Client: My target is a BFN domain-containing protein from Thermodesulfobacteriales: MSVLSTRVLRDRGVLEVEDRGGNLALVWRGVDPLGRTDEPREFVIPAGFLDHLAGMLMDPTATDAAGRATLNEPELPFVVAVKWEGEHRIFEVRERGENSRPYFRVRLSPLEARRIARLCERCALAAHFVAVLSKIPEGGKR

The starting design is a 63-residue minibinder: MSELEKALKFIRKEIDEVKELIYFLIRKGSNDKDTIYIIKELIKILFKLFKIEPKLDEEIEKQ

Computed backbone of the complex, before any changes:
Amino acid sequence: MSVLSTRVLRDRGVLEVEDRGGNLALVWRGVDPLGRTDEPREFVIPAGFLDHLAGMLMDPTATDAAGRATLNEPELPFVVAVKWEGEHRIFEVRERGENSRPYFRVRLSPLEARRIARLCERCALAAHFVAVLSKIPEGGKR
Amino acid sequence: MSELEKALKFIRKEIDEVKELIYFLIRKGSNDKDTIYIIKELIKILFKLFKIEPKLDEEIEKQ
Repeated sequence: MSVLSTRVLRDRGVLEVEDRGGNLALVWRGVDPLGRTDEPREFVIPAGFLDHLAGMLMDPTATDAAGRATLNEPELPFVVAVKWEGEHRIFEVRERGENSRPYFRVRLSPLEARRIARLCERCALAAHFVAVLSKIPEGGKR
Repeated sequence: MSELEKALKFIRKEIDEVKELIYFLIRKGSNDKDTIYIIKELIKILFKLFKIEPKLDEEIEKQ
């Protein structure tokens, strides 16, 4: 099986989004003013949160009146936020806390947002199916 | 609407319907062999649709 991934190329860096053992890894490689690539930063989102994240990217009813949605779970050392601006999504991962700084912020086209959301949905569904399989008693499987 | 746009609309509708059916079957909690086989086959279909959709998006953006 090939590893699922997508890339978002921007002036200030590259976001790679990939299946990491059924969880989703957001890998940000920033570029400093001298054109050098920073050390990658990785943000792993467990499969159980990925349907929520897909909705933040794809479902406008999942946003508040200002077009904002967040994944702010205490298990995560970061917060994921999406702000809809017309057809585009401002996608960011930031520090926890008030007035927190983003680790990165990327303006996603509708196509880029959908590609990331489909990866989320794929990872989430694969995890759900594995959970279904794990509930089958050894002697009762048919 | 162009033929590509019609195809994309159809593909998105199928994605939604297949996804809803998969989650319905999972939520029912039936663990019999036939139900698990059906879920597996539906997932295969959904993942093929996930590959087709962005290609149609790209072709439409070129117009």

How does it sit?

Consultant: All structures and outcomes here are computed, not measured. Two binder helices lie against a helical stretch of the target. At one end, the binder's Glu53 and Asp57 form salt bridges to a cluster of target arginines. Phe47 and Phe50 cover the middle, and several isoleucines meet a hydrophobic patch around the target's Leu125, Phe129 and Val132. Residues numbered above 100 are always the target's; the others are the binder's unless I say otherwise.

Client: In the first trial, would I15V/I36L/E53D leave binding unaffected?

Consultant: No, predicted binding drops sharply, with no reliable pose. Ile15 rests on Arg118, Ile36 on Phe129 and Ile136, and Glu53 pairs with Arg114 and Arg118. A shorter acid may not reach those arginines, but any of the swaps could be responsible.

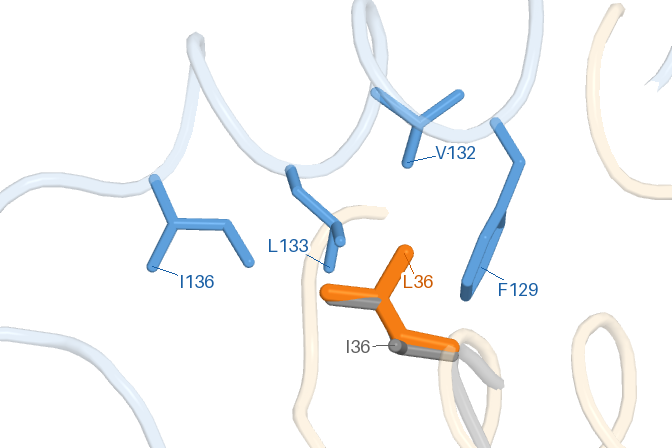
I36L overlaid on the earlier pose near Phe129, Val132 and Ile136, with the old side chain gray, the new one orange and target residues blue. Here and below, any dashes link polar atoms that lie close in one sampled model; the text counts only contacts that most of the models share.

Client: Does F47M/E53D/P54A strengthen binding?

Consultant: No, it is predicted to get much weaker, and the placement is uncertain. The swaps take Phe47's ring off Arg122, shorten Glu53 again and replace a proline that grazes Arg115. E53D is a recurring suspect, though it is not isolated.

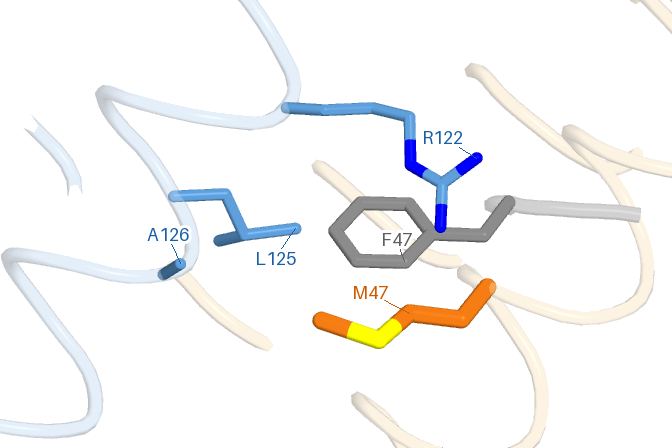
F47M beside the target's Arg122, Leu125 and Ala126.

Client: How does D57Y compare with the best design so far?

Consultant: It probably underperforms badly, with no dependable pose. Asp57 touches Leu111 and forms a salt bridge with Arg114. Tyrosine removes the charge and adds bulk, and either could be costly.

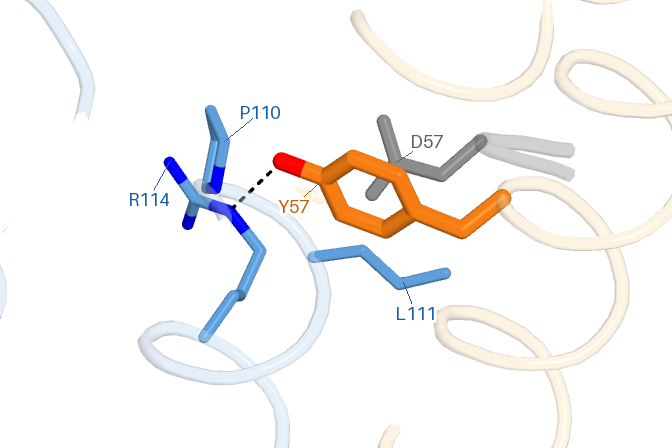
D57Y beside the target's Pro110, Leu111 and Arg114.

Client: Is Y23R a gain, a loss or neutral?

Consultant: A large predicted loss, without a convincing pose. Tyr23, on the first helix, hydrogen-bonds to the target's Asp51 and lies against Leu125 and His128. Arginine could in principle pair with that acid, but it seems a poor substitute for the ring's packing.

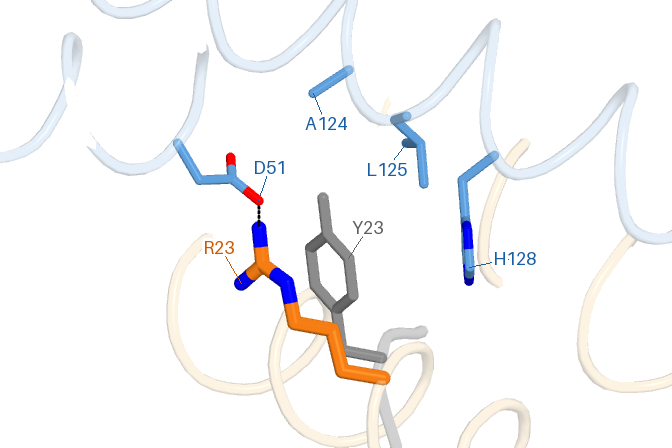
Y23R among the target's Asp51, Leu125 and His128.

Client: After R12E/N31S/F47V, does binding go down?

Consultant: Yes, steeply in the prediction, and no clear pose emerges. Glutamate should relieve the repulsion between Arg12 and Arg114, and the loop residue Asn31 only brushes Lys135 and Ile136. That makes me suspect the loss of Phe47's ring from Arg122.

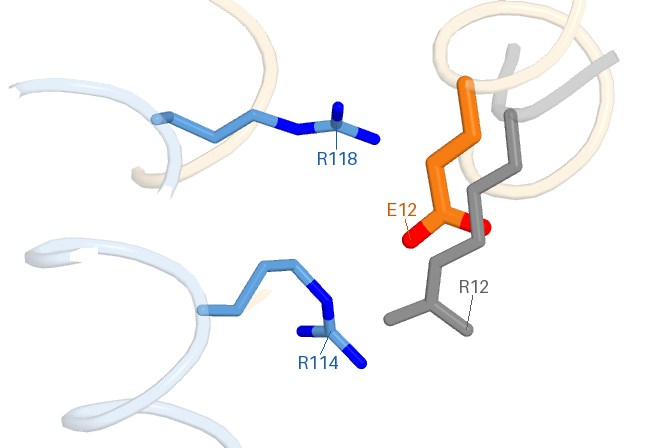
R12E near the target's Arg114 and Arg118.

Client: True or false: P54R binds less tightly than the best design so far.

Consultant: False; it is predicted to bind more tightly and is carried forward. Pro54 hardly reaches Arg115, while Arg54 lies against it despite their like charges. Meanwhile Ile22 and Ile43 lose contact with Leu125. The added packing may help, as may removing a proline from the second helix, since proline lacks the backbone NH that helical hydrogen bonding uses.

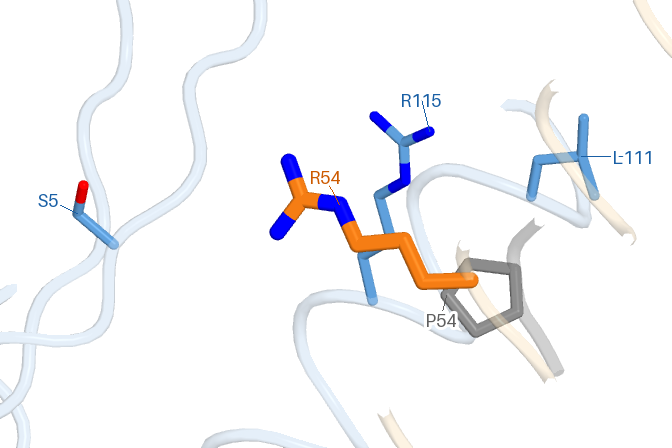
P54R beside the target's Ser5, Leu111 and Arg115.

Client: Would D57S leave binding unaffected?

Consultant: No, computed binding falls sharply and the pose becomes unreliable. Serine is small, so crowding is an unlikely cause. Since tyrosine also does badly here, the common factor seems to be the lost salt bridge with Arg114.

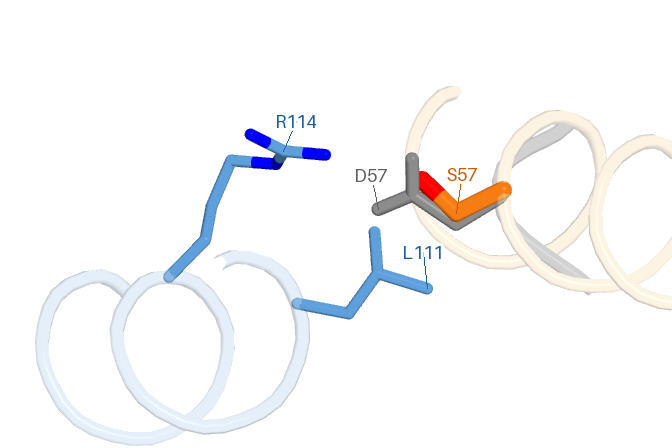
D57S overlaid on the earlier pose near the target's Leu111 and Arg114.

Client: Does E53K/R54Y/D57E strengthen binding?

Consultant: No, the prediction is far weaker, with no settled placement. Lys53 puts a positive charge where glutamate pairs with Arg114 and Arg118, a plausible cause. But Arg54's contact with Arg115 is altered too and the acid at 57 is longer, so the effects cannot be separated.

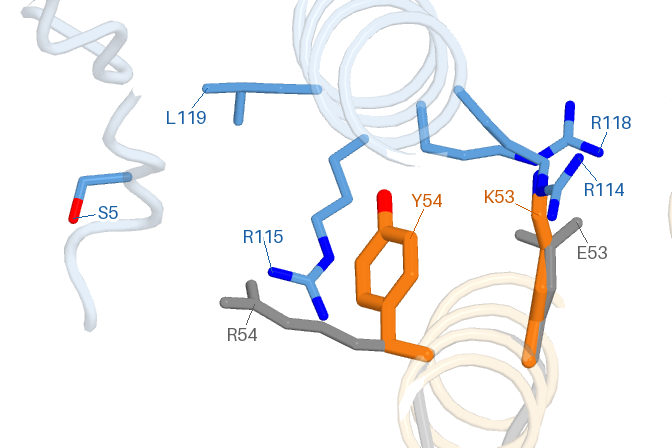
R54Y and E53K overlaid on the earlier pose near the target's Arg114, Arg115 and Arg118.

Client: How does R12K/Y23L/F47Y compare?

Consultant: It probably does far worse, and no trustworthy pose appears. Position 12 stays positive, but Leu23 cannot make tyrosine's hydrogen bond to the target's Asp51, and Tyr47 adds a hydroxyl to the ring that meets Arg122. Either aromatic position could account for it.

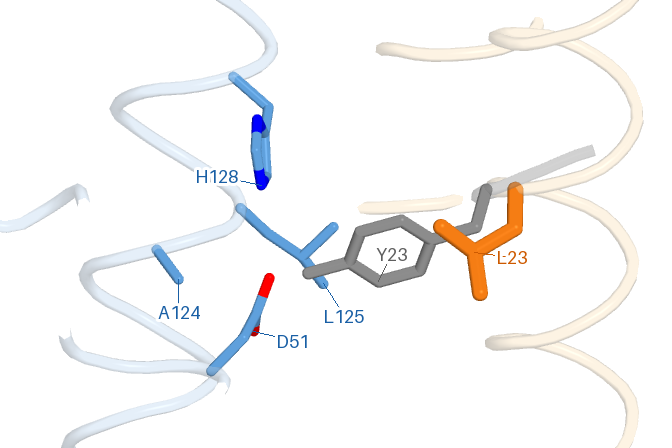
Y23L overlaid on the earlier pose near the target's Asp51, Leu125 and His128.

Client: Gain, loss or neutral for K19R/I39F/F47W?

Consultant: A heavy predicted loss, with the binder's position unresolved. Lys19 pairs with Glu121, Ile39 touches Phe129, and Phe47 meets Arg122. Each swap keeps the general chemistry but adds size, which may overfill the interface.

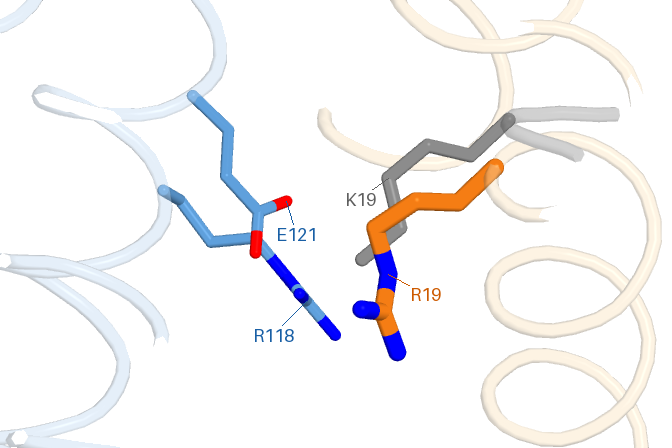
K19R beside the target's Arg118 and Glu121.

Client: Does binding go down after K19V/I36W/E58D?

Consultant: Yes, it is predicted to go down, and the binder sits differently. Val19 gives up lysine's salt bridge with Glu121 and lands on Phe129. Trp36 meets Ile136 and Pro137, leaving Ile36's other partners, Phe129 and Val132. Asp58 keeps the salt bridge to Arg115. The lost charge pair or the bulky ring may drive the shift.

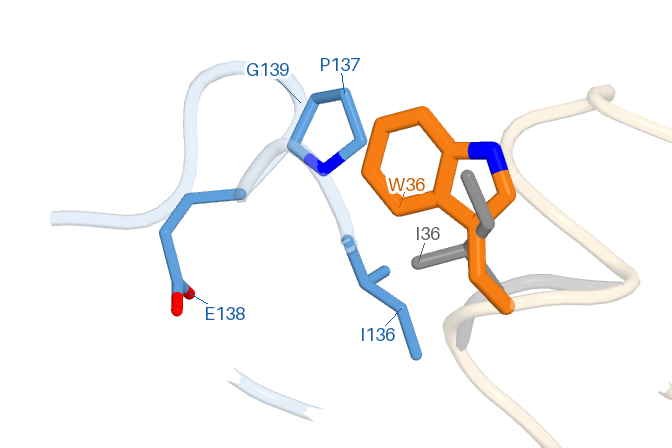
I36W near the target's Ile136 and Pro137, with the old binder overlaid on the new pose.

Client: True or false: R12K/D32T/I43L binds less tightly.

Consultant: False; the prediction is tighter binding, making this the best design so far. Leu43 reaches both Leu125 and Phe129, where Ile43 by now touches only Phe129. Lys12 leans on Arg114, still like-charged, and position 32 has no stable contact before or after. Elsewhere, Tyr23 settles against the target's Asp51, Asn31 meets Lys135, and Arg54 hydrogen-bonds to the backbone of the target's Ser5. Better filling of the hydrophobic patch is plausible, but the credit belongs to the set.

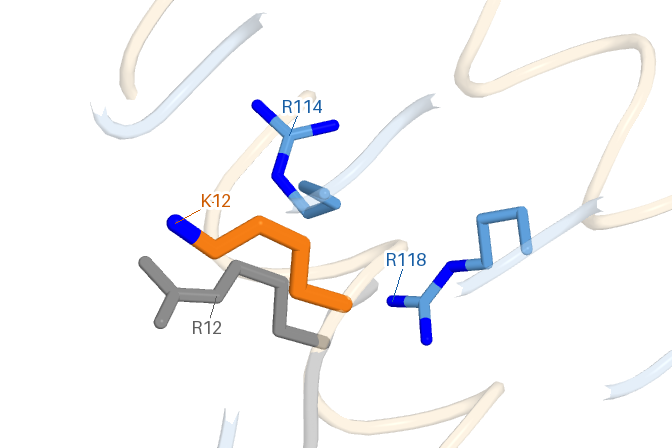
R12K near the target's Arg114 and Arg118.

Client: Would L8D/I36W/E58Y leave binding unaffected?

Consultant: No, it is expected to drop a long way, with no credible pose. Leu8 and Glu58 only skim Arg114 and Arg115, whereas Ile36 nestles against Phe129, Val132 and Ile136. Tryptophan again may be too large there, though an aspartate at 8 could also disturb the binder's fold.

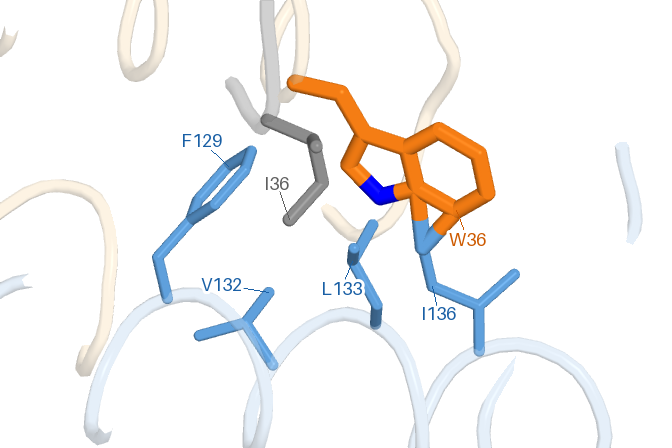
I36W among the target's Phe129, Val132, Leu133 and Ile136.

Client: Does N31P strengthen binding?

Consultant: No, predicted binding stays about the same, so Asn31 remains. Proline keeps the contact with Lys135 and adds Val132. The loop apparently accommodates its rigid ring, but the extra contact brings no clear benefit.

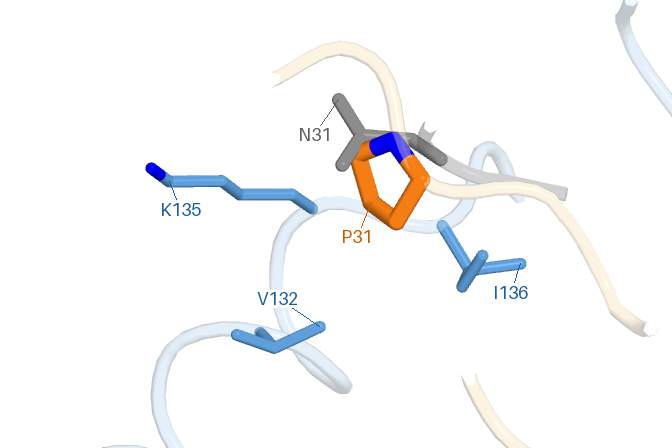
N31P beside the target's Val132, Lys135 and Ile136.

Client: How does K12N/I22R/N31V compare?

Consultant: It probably falls far short. Val31 still touches Lys135, Asn12 eases away from Arg114, and Arg22 brings a charge to the edge of Leu125 and Phe129, where isoleucine only grazes Leu125. Leu46 and Phe50 pick up Leu125, but Tyr23 loses its hydrogen bond to the target's Asp51 and Lys19 its packing against Glu121. The charge beside a hydrophobic patch may be unsettling the first helix.

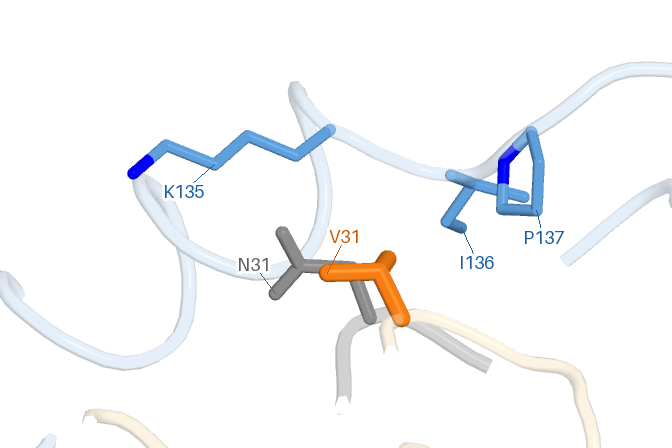
N31V beside the target's Lys135, Ile136 and Pro137.

Client: Gain, loss or neutral for K12H/F50Q/E53R?

Consultant: A large predicted loss, with no reliable placement. Besides changing Lys12 next to Arg114, it removes Phe50's ring from Arg118 and Arg122 and reverses Glu53's charge. Repulsion from the arginine cluster would fit, as with E53K, but neither reversal is tested alone.

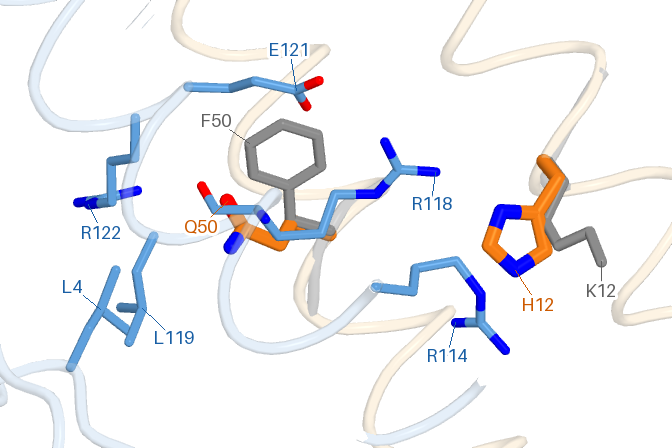
F50Q and K12H overlaid on the earlier pose near the target's Arg114, Arg118, Glu121 and Arg122.

Client: After Y23L/F47L/E58T, does binding go down?

Consultant: Yes, markedly in the prediction, and the pose is uncertain. Glu58 has little contact with Arg115 to lose. The likelier cause lies with the leucines, which lack Tyr23's hydrogen bond and the flat faces that meet His128 and Arg122.

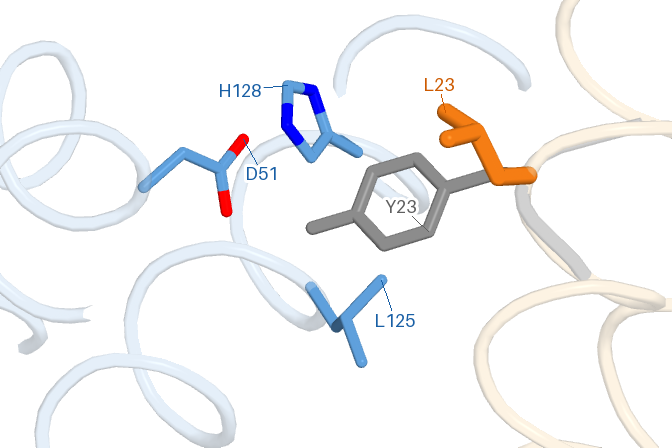
Y23L overlaid on the earlier pose near the target's Asp51, Leu125 and His128.

Client: True or false: Y23F/K40R/F47L binds less tightly.

Consultant: True, much less tightly by prediction, and in a different pose. Phe23 leaves the target's Asp51, Leu125 and His128 for Phe129. Position 40 moves from Phe129 to Leu125, and 47 from Arg122 to Val132. Tyr23's hydroxyl may help hold the alignment, though the accompanying swaps leave that open.

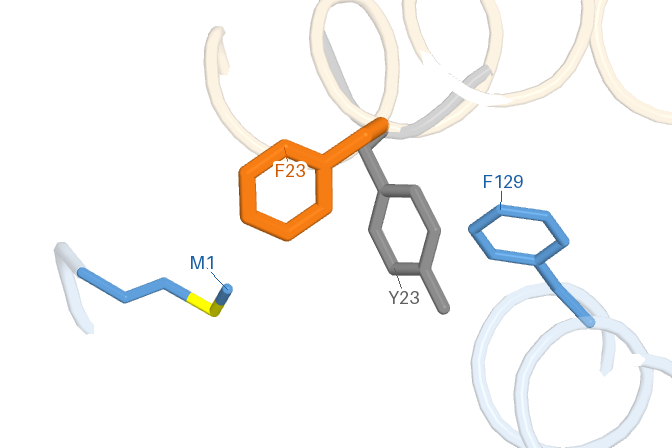
Y23F near the target's Met1 and Phe129, with the old binder overlaid on the new pose.

Client: Would K12Q/I36A/K51D leave binding unaffected?

Consultant: No, predicted binding rises, and these swaps are kept. The binder's Asp51 forms a salt bridge with Arg122, where Lys51 has no lasting contact. Gln12 removes a positive charge beside Arg114 and now only brushes it. Ala36 lightly touches the patch that Ile36 presses against, while Ile39 gains Val132. Phe47's backbone gains a hydrogen bond to Arg122, although Glu61 loses its salt bridge to Arg115. Better charge matching is a likely explanation, but no swap is isolated.

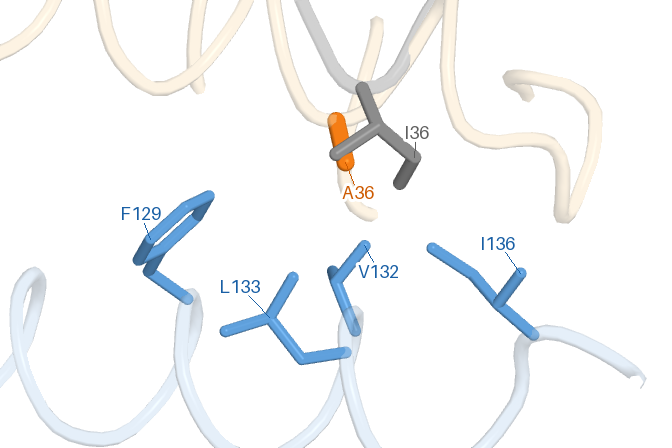
I36A among the target's Phe129, Val132, Leu133 and Ile136.

Client: Which design is best overall?

Consultant: That last one, with R12Q/D32T/I36A/I43L/K51D/P54R relative to the start. It is predicted to bind far better, with a confidently modelled interface: MSELEKALKFIQKEIDEVKELIYFLIRKGSNTKDTAYIIKELLKILFKLFDIERKLDEEIEKQ

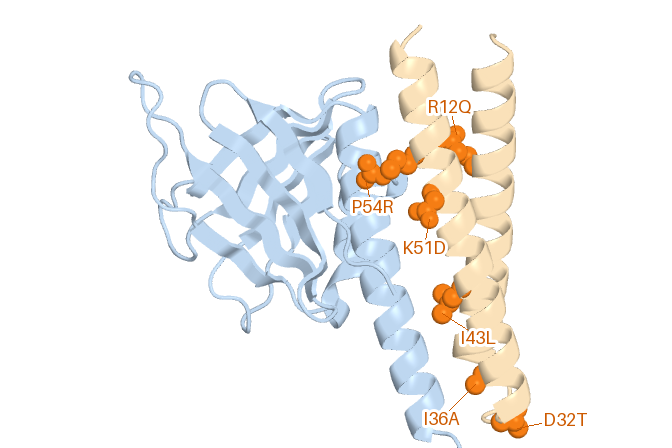
The final complex, with the target pale blue, the binder pale orange and side chains that differ from the start as orange spheres.

Client: So what does this target want from a binder?

Consultant: The predictions favor acids facing its arginines: Asp57 at Arg114, Glu53 at Arg114 and Arg118, and the binder's Asp51 at Arg122. Lys19 supplies the opposite pairing, with Glu121. Arg54 is an exception to charge matching, preferred over proline even beside Arg115.

They also favor Tyr23, with its hydroxyl on the target's Asp51 and its ring against Leu125 and His128, and phenylalanines at 47 and 50 along Arg122 and Arg118. The hydrophobic patch suits aliphatic side chains such as Ile26, Ile39 and Leu43, while alanine suffices at 36 and loop position 31 tolerates proline.

Avoid replacing Asp57 with a neutral residue or Tyr23 with arginine, the clearest warnings because they come from single swaps. On evidence from combined swaps only, also avoid shortening or reversing Glu53, replacing either phenylalanine, and putting bulky rings or a charge against the hydrophobic patch.